Engineer: The target is ribonuclease Z from a Flavobacteriales bacterium, possibly a single domain of it: MKIEHSENFVIVKKDTNQLENFIISLETKINNQLRDKNMIIDLLDFSELTSDLLKLFLKLIVICQKSNNSFVIVNNHINLNEVSDEMMVVPTIQEAKDIVEMEIIERELGM

The starting nanobody, numbered sequentially along its chain, is: EVQLVESGGGVVQPGGSLRLSCVASRIAFSRTFMAWYRQTPGNQRDWLATIKIYGGANYADSVKGRFTVSRDNAKNTVYLQMNSLRPEDTALYYCRDLRGGYWGQGTLVTVSS

This is the structural model for those sequences.
């Protein structure tokens, strides 16, 4: 996995790892090196993503929610109508950045 | 109860202009980023532009310089000004409330000679 740090978030890109191995590594980092970070998960290179496979991220979403942090998945292959309301999936990195920024403002203002 | 209603779509010739509107009801409009998307048959919805609560905007490269997003918080309305329209801009255009995740029903834009 590749990790890009910014002031308000980190972007974690899935590279050549199988999805389950990626999720195991991501969980380890979220509990350690990336603790309390807003997360953008770049899955743009994963054309076989399905709504069932997205469910594998639910545990990680809960971890981030408990620490009041954003968790946004980026993929442009999945049918957004099939994604549950509990998950934030957007087709572009810029949209993910916009969502994280908005959620930070919401938290700071008590919204 | 939440409603986002797009309007202003229609048929226009290449090089023409249209202004789309999206009127929001039952949301905290001044507290949300609003976005525009478009969709062609058989494809995913493409993000076009986001307008932030303080007035800054981000644009997709495909529309930068031709499209302008704006908002009027007094009217709970977000706008998309579309200039220099091309046939590839033909699509169903949607607005979205990023805070609540709500979508409008869409307004059709057809660019053809």
């Amino acid at each position: 996995m590749k990790i890009e740090h910014s002031e308000n978030f980190v972007i974690v890109k899935k590279d050549t790892n199988q999805l389950e191995n990626f999720i195991i590594s991501l969980e380890t980092k979220i509990n350690n090196q990336l603790r309390d970070k807003n997360m953008i998960i770049d899955l743009l290179d994963f054309s076989e993503l399905t709504s069932d496979l997205l469910k594998l991220f639910l545990k990680l979403i809960v971890i981030c929610q408990k620490s009041n942090n954003s968790f946004v998945i980026v993929n442009n292959h999945i049918n957004l109508n099939e994604v549950s309301d509990e998950m934030m999936v957007v087709p572009t990195i810029q949209e993910a950045k916009d969502i994280v920024e908005m959620e930070i403002i919401e938290r700071e203002l008590g919204m | 109860e939440v409603q986002l209603v797009e309007s202003g779509g229609g048929v226009v010739q290449p090089g023409g202009s249209l202004r789309l509107s999206c009127v929001a009801s039952r949301i905290a409009f001044s507290r949300t980023f609003m976005a525009w998307y478009r969709q062609t048959p058989g494809n995913q919805r493409d993000w076009l532009a986001t307008i932030k609560i303080y007035g800054g905007a981000n644009y997709a490269d495909s529309v930068k310089g031709r499209f302008t997003v704006s908002r009027d918080n007094a009217k709970n309305t977000v706008y998309l000004q579309m200039n220099s329209l091309r046939p590839e801009d033909t699509a169903l255009y949607y607005c979205r409330d990023l805070r609540g995740g709500y979508w409008g029903q869409g307004t059709l834009v057809t660019v053809s000679s």

Analyst: All structures and binding changes here are computed predictions, not experimental observations.

Engineer: Is binding preserved in the mutant with R96Y and R99S?

Analyst: No, it's predicted to fall. In the binder's CDR3, Arg96 has no steady contact, while Arg99 lies against the target's Met102 and forms a salt bridge with Glu106. Serine cannot supply that charge, a possible cause, but the mutant has no reliable pose to confirm it.

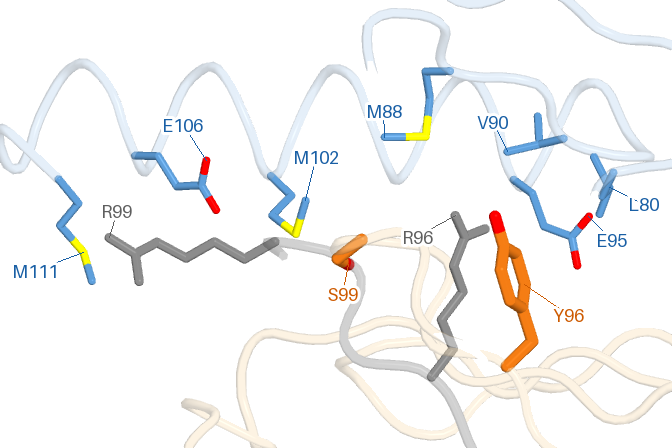
R96Y and R99S near target Glu95, Met102 and Glu106, with old side chains gray, new ones orange and target residues blue. Each close-up shows one of several predicted models, with close polar atoms joined by dashes; only those that persist from model to model count as bonds in the text.

Engineer: Does K52T impair binding?

Analyst: Yes, predicted binding is impaired. Lys52 in CDR2 forms a salt bridge with the target's Glu101. The new pose is uncertain, but a short, neutral threonine presumably cannot replace that pairing.

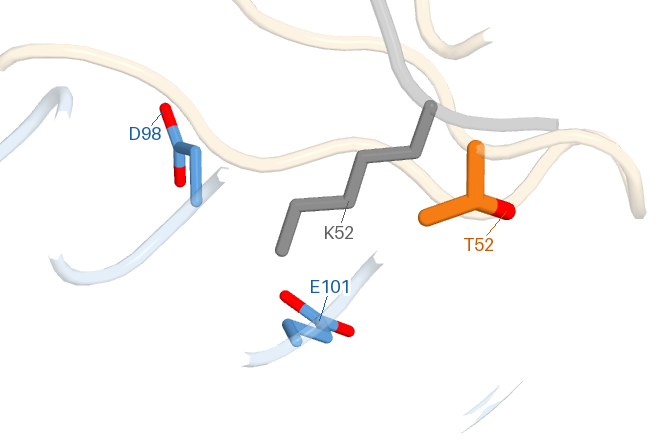
K52T beside target Asp98 and Glu101.

Engineer: Is Y54W with R99S bad news for binding?

Analyst: Yes, the prediction is weaker binding, with no dependable pose. Tyr54 in CDR2 only grazes the target's Ile105 and Leu109. Serine again removes the charge facing target Glu106, though the bulkier tryptophan could also matter.

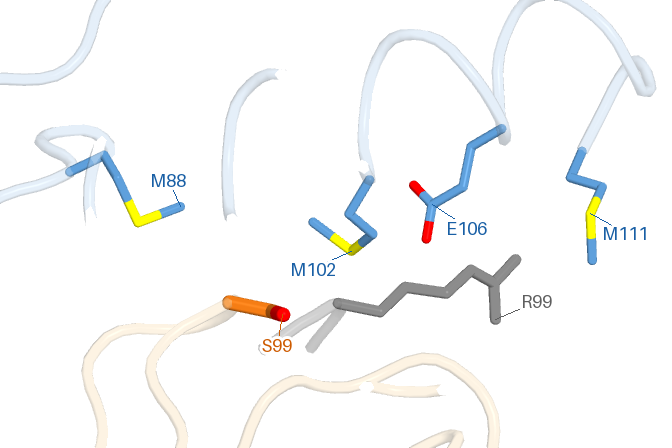
R99S with target Met102, Glu106 and Met111.

Engineer: Does binding survive F33L with R99F?

Analyst: It's predicted to weaken. Phe33 in CDR1 rests on the target's Asp98, Glu101, Met102 and Ile105, a helical stretch. Leucine offers less surface, and phenylalanine at 99 cannot form a salt bridge. Either could hurt, and the pose is unresolved.

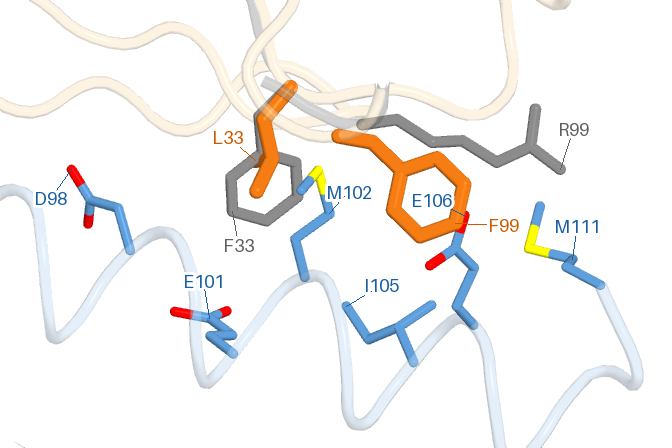
F33L and R99F laid onto the parent's pose, with target Asp98, Glu101, Met102, Ile105 and Glu106.

Engineer: Do T50D and R99N impair binding?

Analyst: Yes, in the prediction. Thr50 in CDR2 hydrogen-bonds to the target's Asp98, so aspartate there might be repelled, while asparagine gives up the charge facing target Glu106. No trustworthy pose emerges, and the two effects can't be separated.

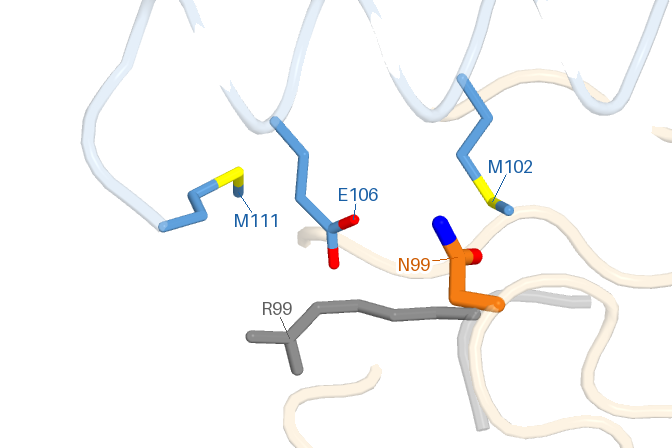
R99N laid onto the parent's pose, with target Met102, Glu106 and Met111.

Engineer: Are R31L and K52R bad news?

Analyst: Yes, binding is expected to drop, and the pose is uncertain. Arg31 in CDR1 touches the target's Met111. Arginine at 52 keeps the positive charge facing target Glu101, so either its different shape or the loss of Arg31 may be responsible.

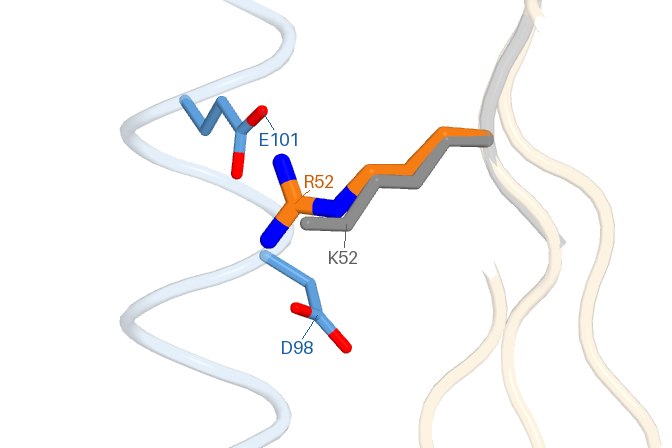
K52R laid onto the parent's pose, with target Asp98 and Glu101.

Engineer: Is binding preserved with F33V and N58L?

Analyst: No, predicted binding is reduced. Valine is much smaller than the Phe33 ring, and leucine cannot make the hydrogen bond from Asn58, in CDR2, to the target's Asp98. Without a credible pose, neither can be singled out.

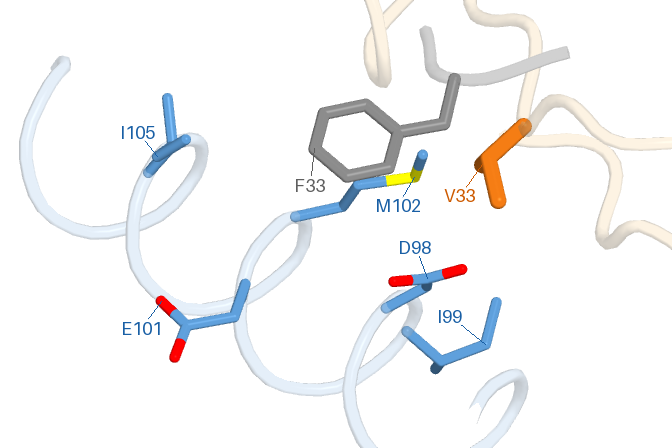
F33V facing target Asp98, Glu101, Met102 and Ile105.

Engineer: Does L98V impair binding?

Analyst: No, it improves predicted binding, and this mutant becomes the parent sequence. Leu98 in CDR3 packs against the target's Met102, which valine only brushes. The binder's Ile53 now reaches Met102, and its framework Gln44 gains a hydrogen bond to the backbone of target Leu80, although Phe33 loses touch with target Asp98. The smaller side chain may let the binder settle differently.

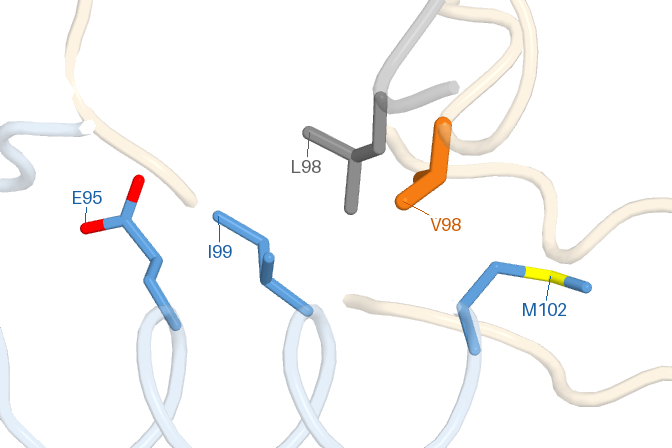
L98V among target Glu95, Ile99 and Met102.

Engineer: Is N58D with R99K bad news?

Analyst: No, it's very good news: predicted binding improves greatly, and both substitutions join Val98 in the parent sequence. Lys99 keeps the Met102 contact and Glu106 salt bridge on the target, dropping a contact with Met111. The binder's Phe33 regains target Asp98 and its Tyr37 gains a hydrogen bond to target Thr92, while its Gln44 loses its hydrogen bonds to the target backbone.

Asp58, however, trades a hydrogen bond to target Asp98 for a close approach of like charges. The contacts don't readily explain so large a gain, and neither substitution can take the credit alone.

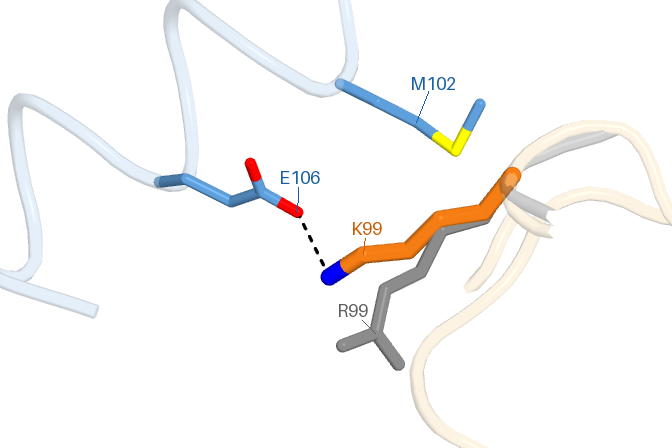
R99K with target Met102 and Glu106, the old binder laid onto the new pose.

Engineer: Does binding hold up with R31H and F33D?

Analyst: No, it's predicted to fall sharply, and the pose shifts. Arg31 has no steady contact in this parent, and histidine merely skims the target's Met111. Asp33 still touches target Met102 but puts negative charge near target Asp98, and the binder's Ile53 leaves target Ile105. Exchanging a broad ring for a repelled charge is the likelier cause.

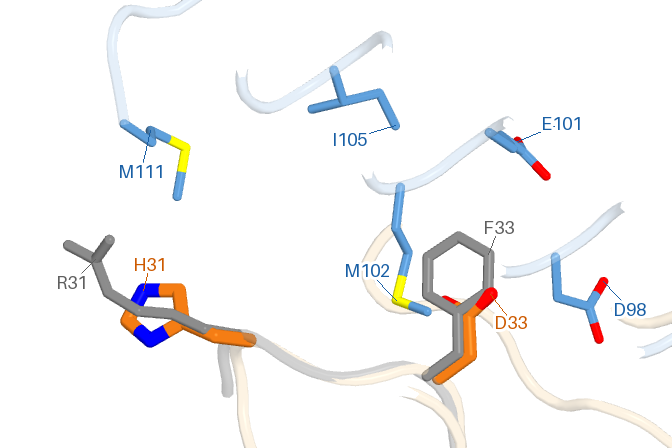
R31H and F33D with target Asp98, Glu101, Met102, Ile105 and Met111.

Engineer: Do F33I and R96Y impair binding?

Analyst: Yes, predicted binding is severely impaired, with no reliable pose. In this parent, Arg96 forms a salt bridge with the target's Glu95, which tyrosine cannot do. Isoleucine also lacks the flat face of Phe33, so both may contribute.

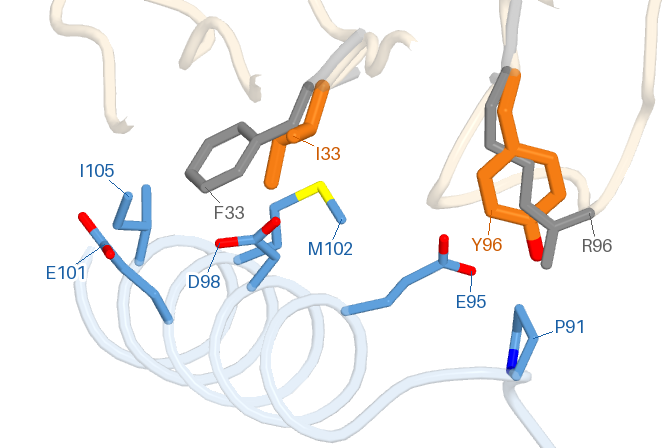
F33I and R96Y laid onto the parent's pose, with target Glu95, Asp98, Glu101, Met102 and Ile105.

Engineer: Is I53F with R96I bad news?

Analyst: Yes, very bad news for predicted binding. In CDR2, Phe53 touches the target's Ile105 just as isoleucine does. Ile96 still meets target Glu95 but loses the salt bridge, and the binder's Tyr37 loses its hydrogen bond to that glutamate. The binder's Tyr54 gains a hydrogen bond to target Glu101, but Asp58 also approaches that acid. Poorer charge pairing plausibly explains the loss.

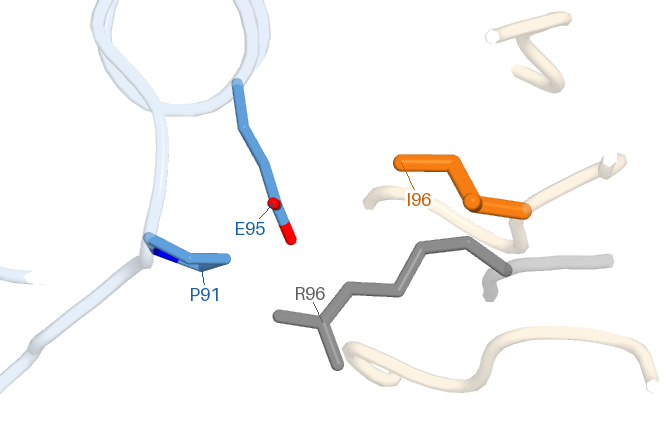
R96I beside target Pro91 and Glu95.

Engineer: Is binding preserved in the K52N mutant?

Analyst: No, the predicted loss is large. Asn52 makes no steady contact, so the salt bridge to the target's Glu101 disappears. The binder's Phe33 also loses target Asp98, and its Tyr37 loses target Thr92. Together with K52T, this suggests that lysine's reach and charge help anchor the interface.

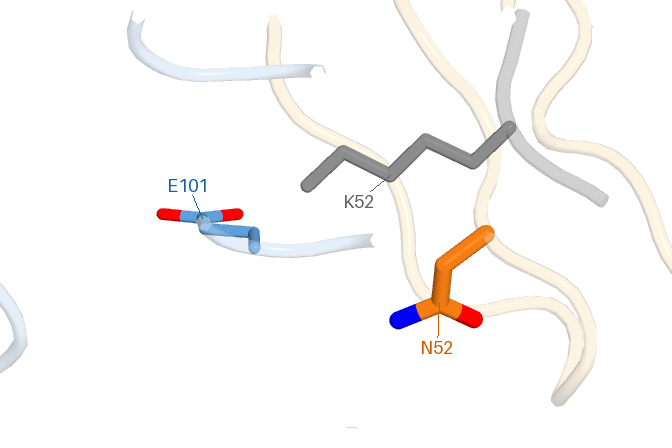
K52N facing target Glu101.

Engineer: Does V98L impair binding?

Analyst: Yes, the modelled binding is far weaker. Val98 in this parent sits against the target's Glu95, Ile99 and Met102. Leucine keeps the first two but exchanges Met102 for target Asp98. Valine is favored in both backgrounds, perhaps because its compact shape fits the helix better.

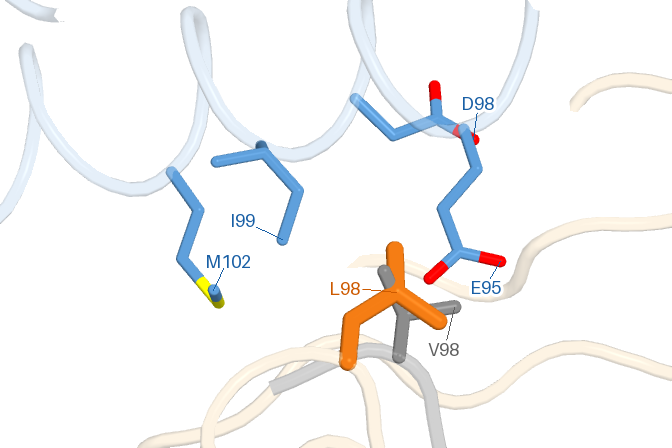
V98L with target Glu95, Asp98, Ile99 and Met102.

Engineer: Are F33L and K99Y bad news?

Analyst: Yes, binding is expected to be much weaker, and the pose is doubtful. The mutant gives up both the Phe33 ring and the lysine charge paired with the target's Glu106. Their separate costs are unknown.

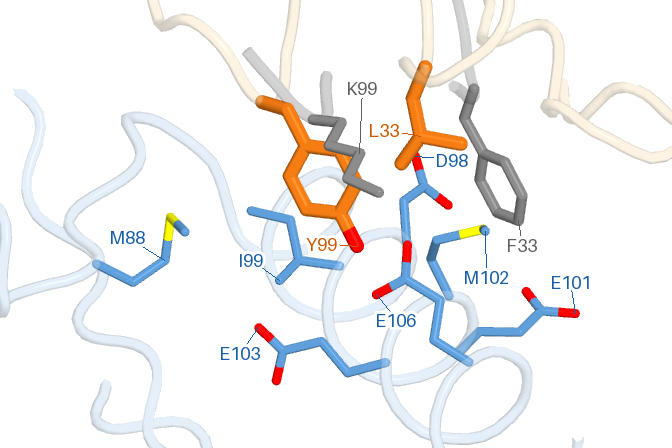
F33L and K99Y with target Asp98, Glu101, Met102 and Glu106.

Engineer: Does binding survive F33G?

Analyst: Predicted binding drops steeply, with no convincing pose. Glycine leaves no side chain to cover the target's helix from Asp98 to Ile105, and may loosen CDR1. As a lone substitution, it points to Phe33 itself as important.

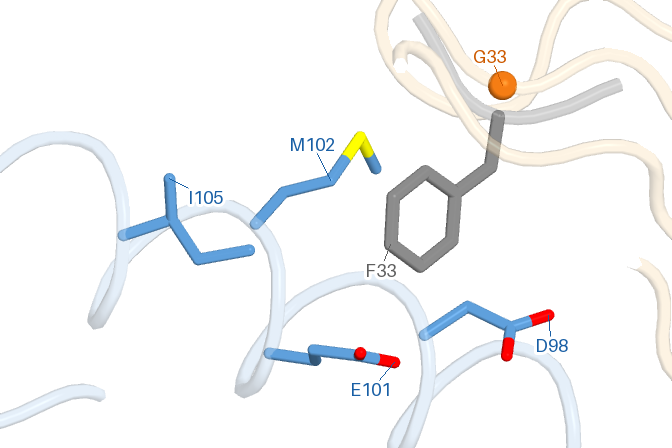
F33G opposite target Asp98, Glu101, Met102 and Ile105.

Engineer: Does F33H impair binding?

Analyst: Yes, the predicted impairment is large. Histidine keeps contact with the target's Asp98 and Met102 and hydrogen-bonds to Glu101, but no longer reaches Ile105. A smaller, polar ring apparently cannot replace phenylalanine's hydrophobic face, even with an added hydrogen bond.

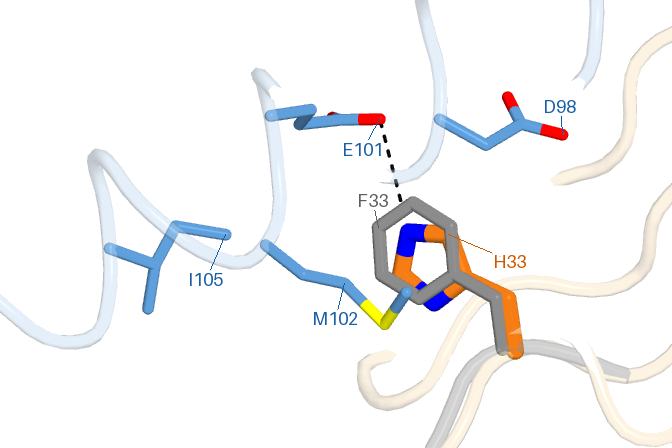
F33H with target Asp98, Glu101, Met102 and Ile105.

Engineer: Which design is best overall?

Analyst: The one carrying N58D, L98V and R99K, with a confidently modelled interface and far better predicted binding than the start: EVQLVESGGGVVQPGGSLRLSCVASRIAFSRTFMAWYRQTPGNQRDWLATIKIYGGADYADSVKGRFTVSRDNAKNTVYLQMNSLRPEDTALYYCRDVKGGYWGQGTLVTVSS

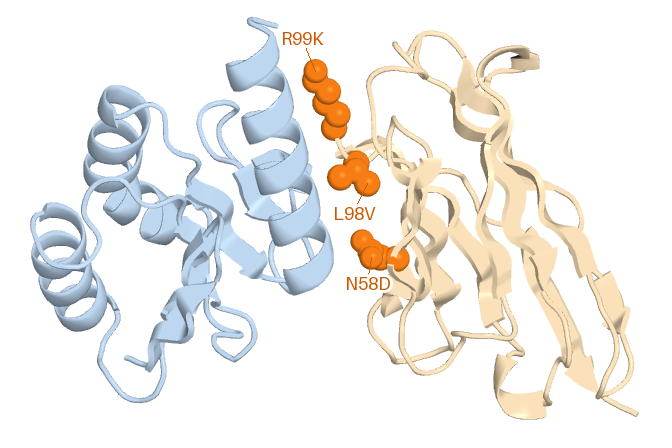
The final complex, with the target pale blue, the binder pale orange and side chains that differ from the start as orange spheres.

Engineer: What does this target want from a binder?

Analyst: The predictions favor positive charges matched to its acidic helix: binder Lys52 for target Glu101, Arg96 for Glu95 and Lys99 for Glu106. The evidence is cleanest at 52, since the other two change only alongside second substitutions.

They also favor the broad hydrophobic ring of binder Phe33 over target Met102 and Ile105, and compact Val98 against target Ile99 and Met102. Binder Thr50 and Tyr37 add hydrogen bonds, to target Asp98 and to target Thr92 and Glu95 respectively.

They disfavor smaller or polar side chains at binder position 33, leucine at 98, and neutral replacements for the three positive residues. Asp58 is tolerated near target Asp98, but nothing shows that it helps by itself.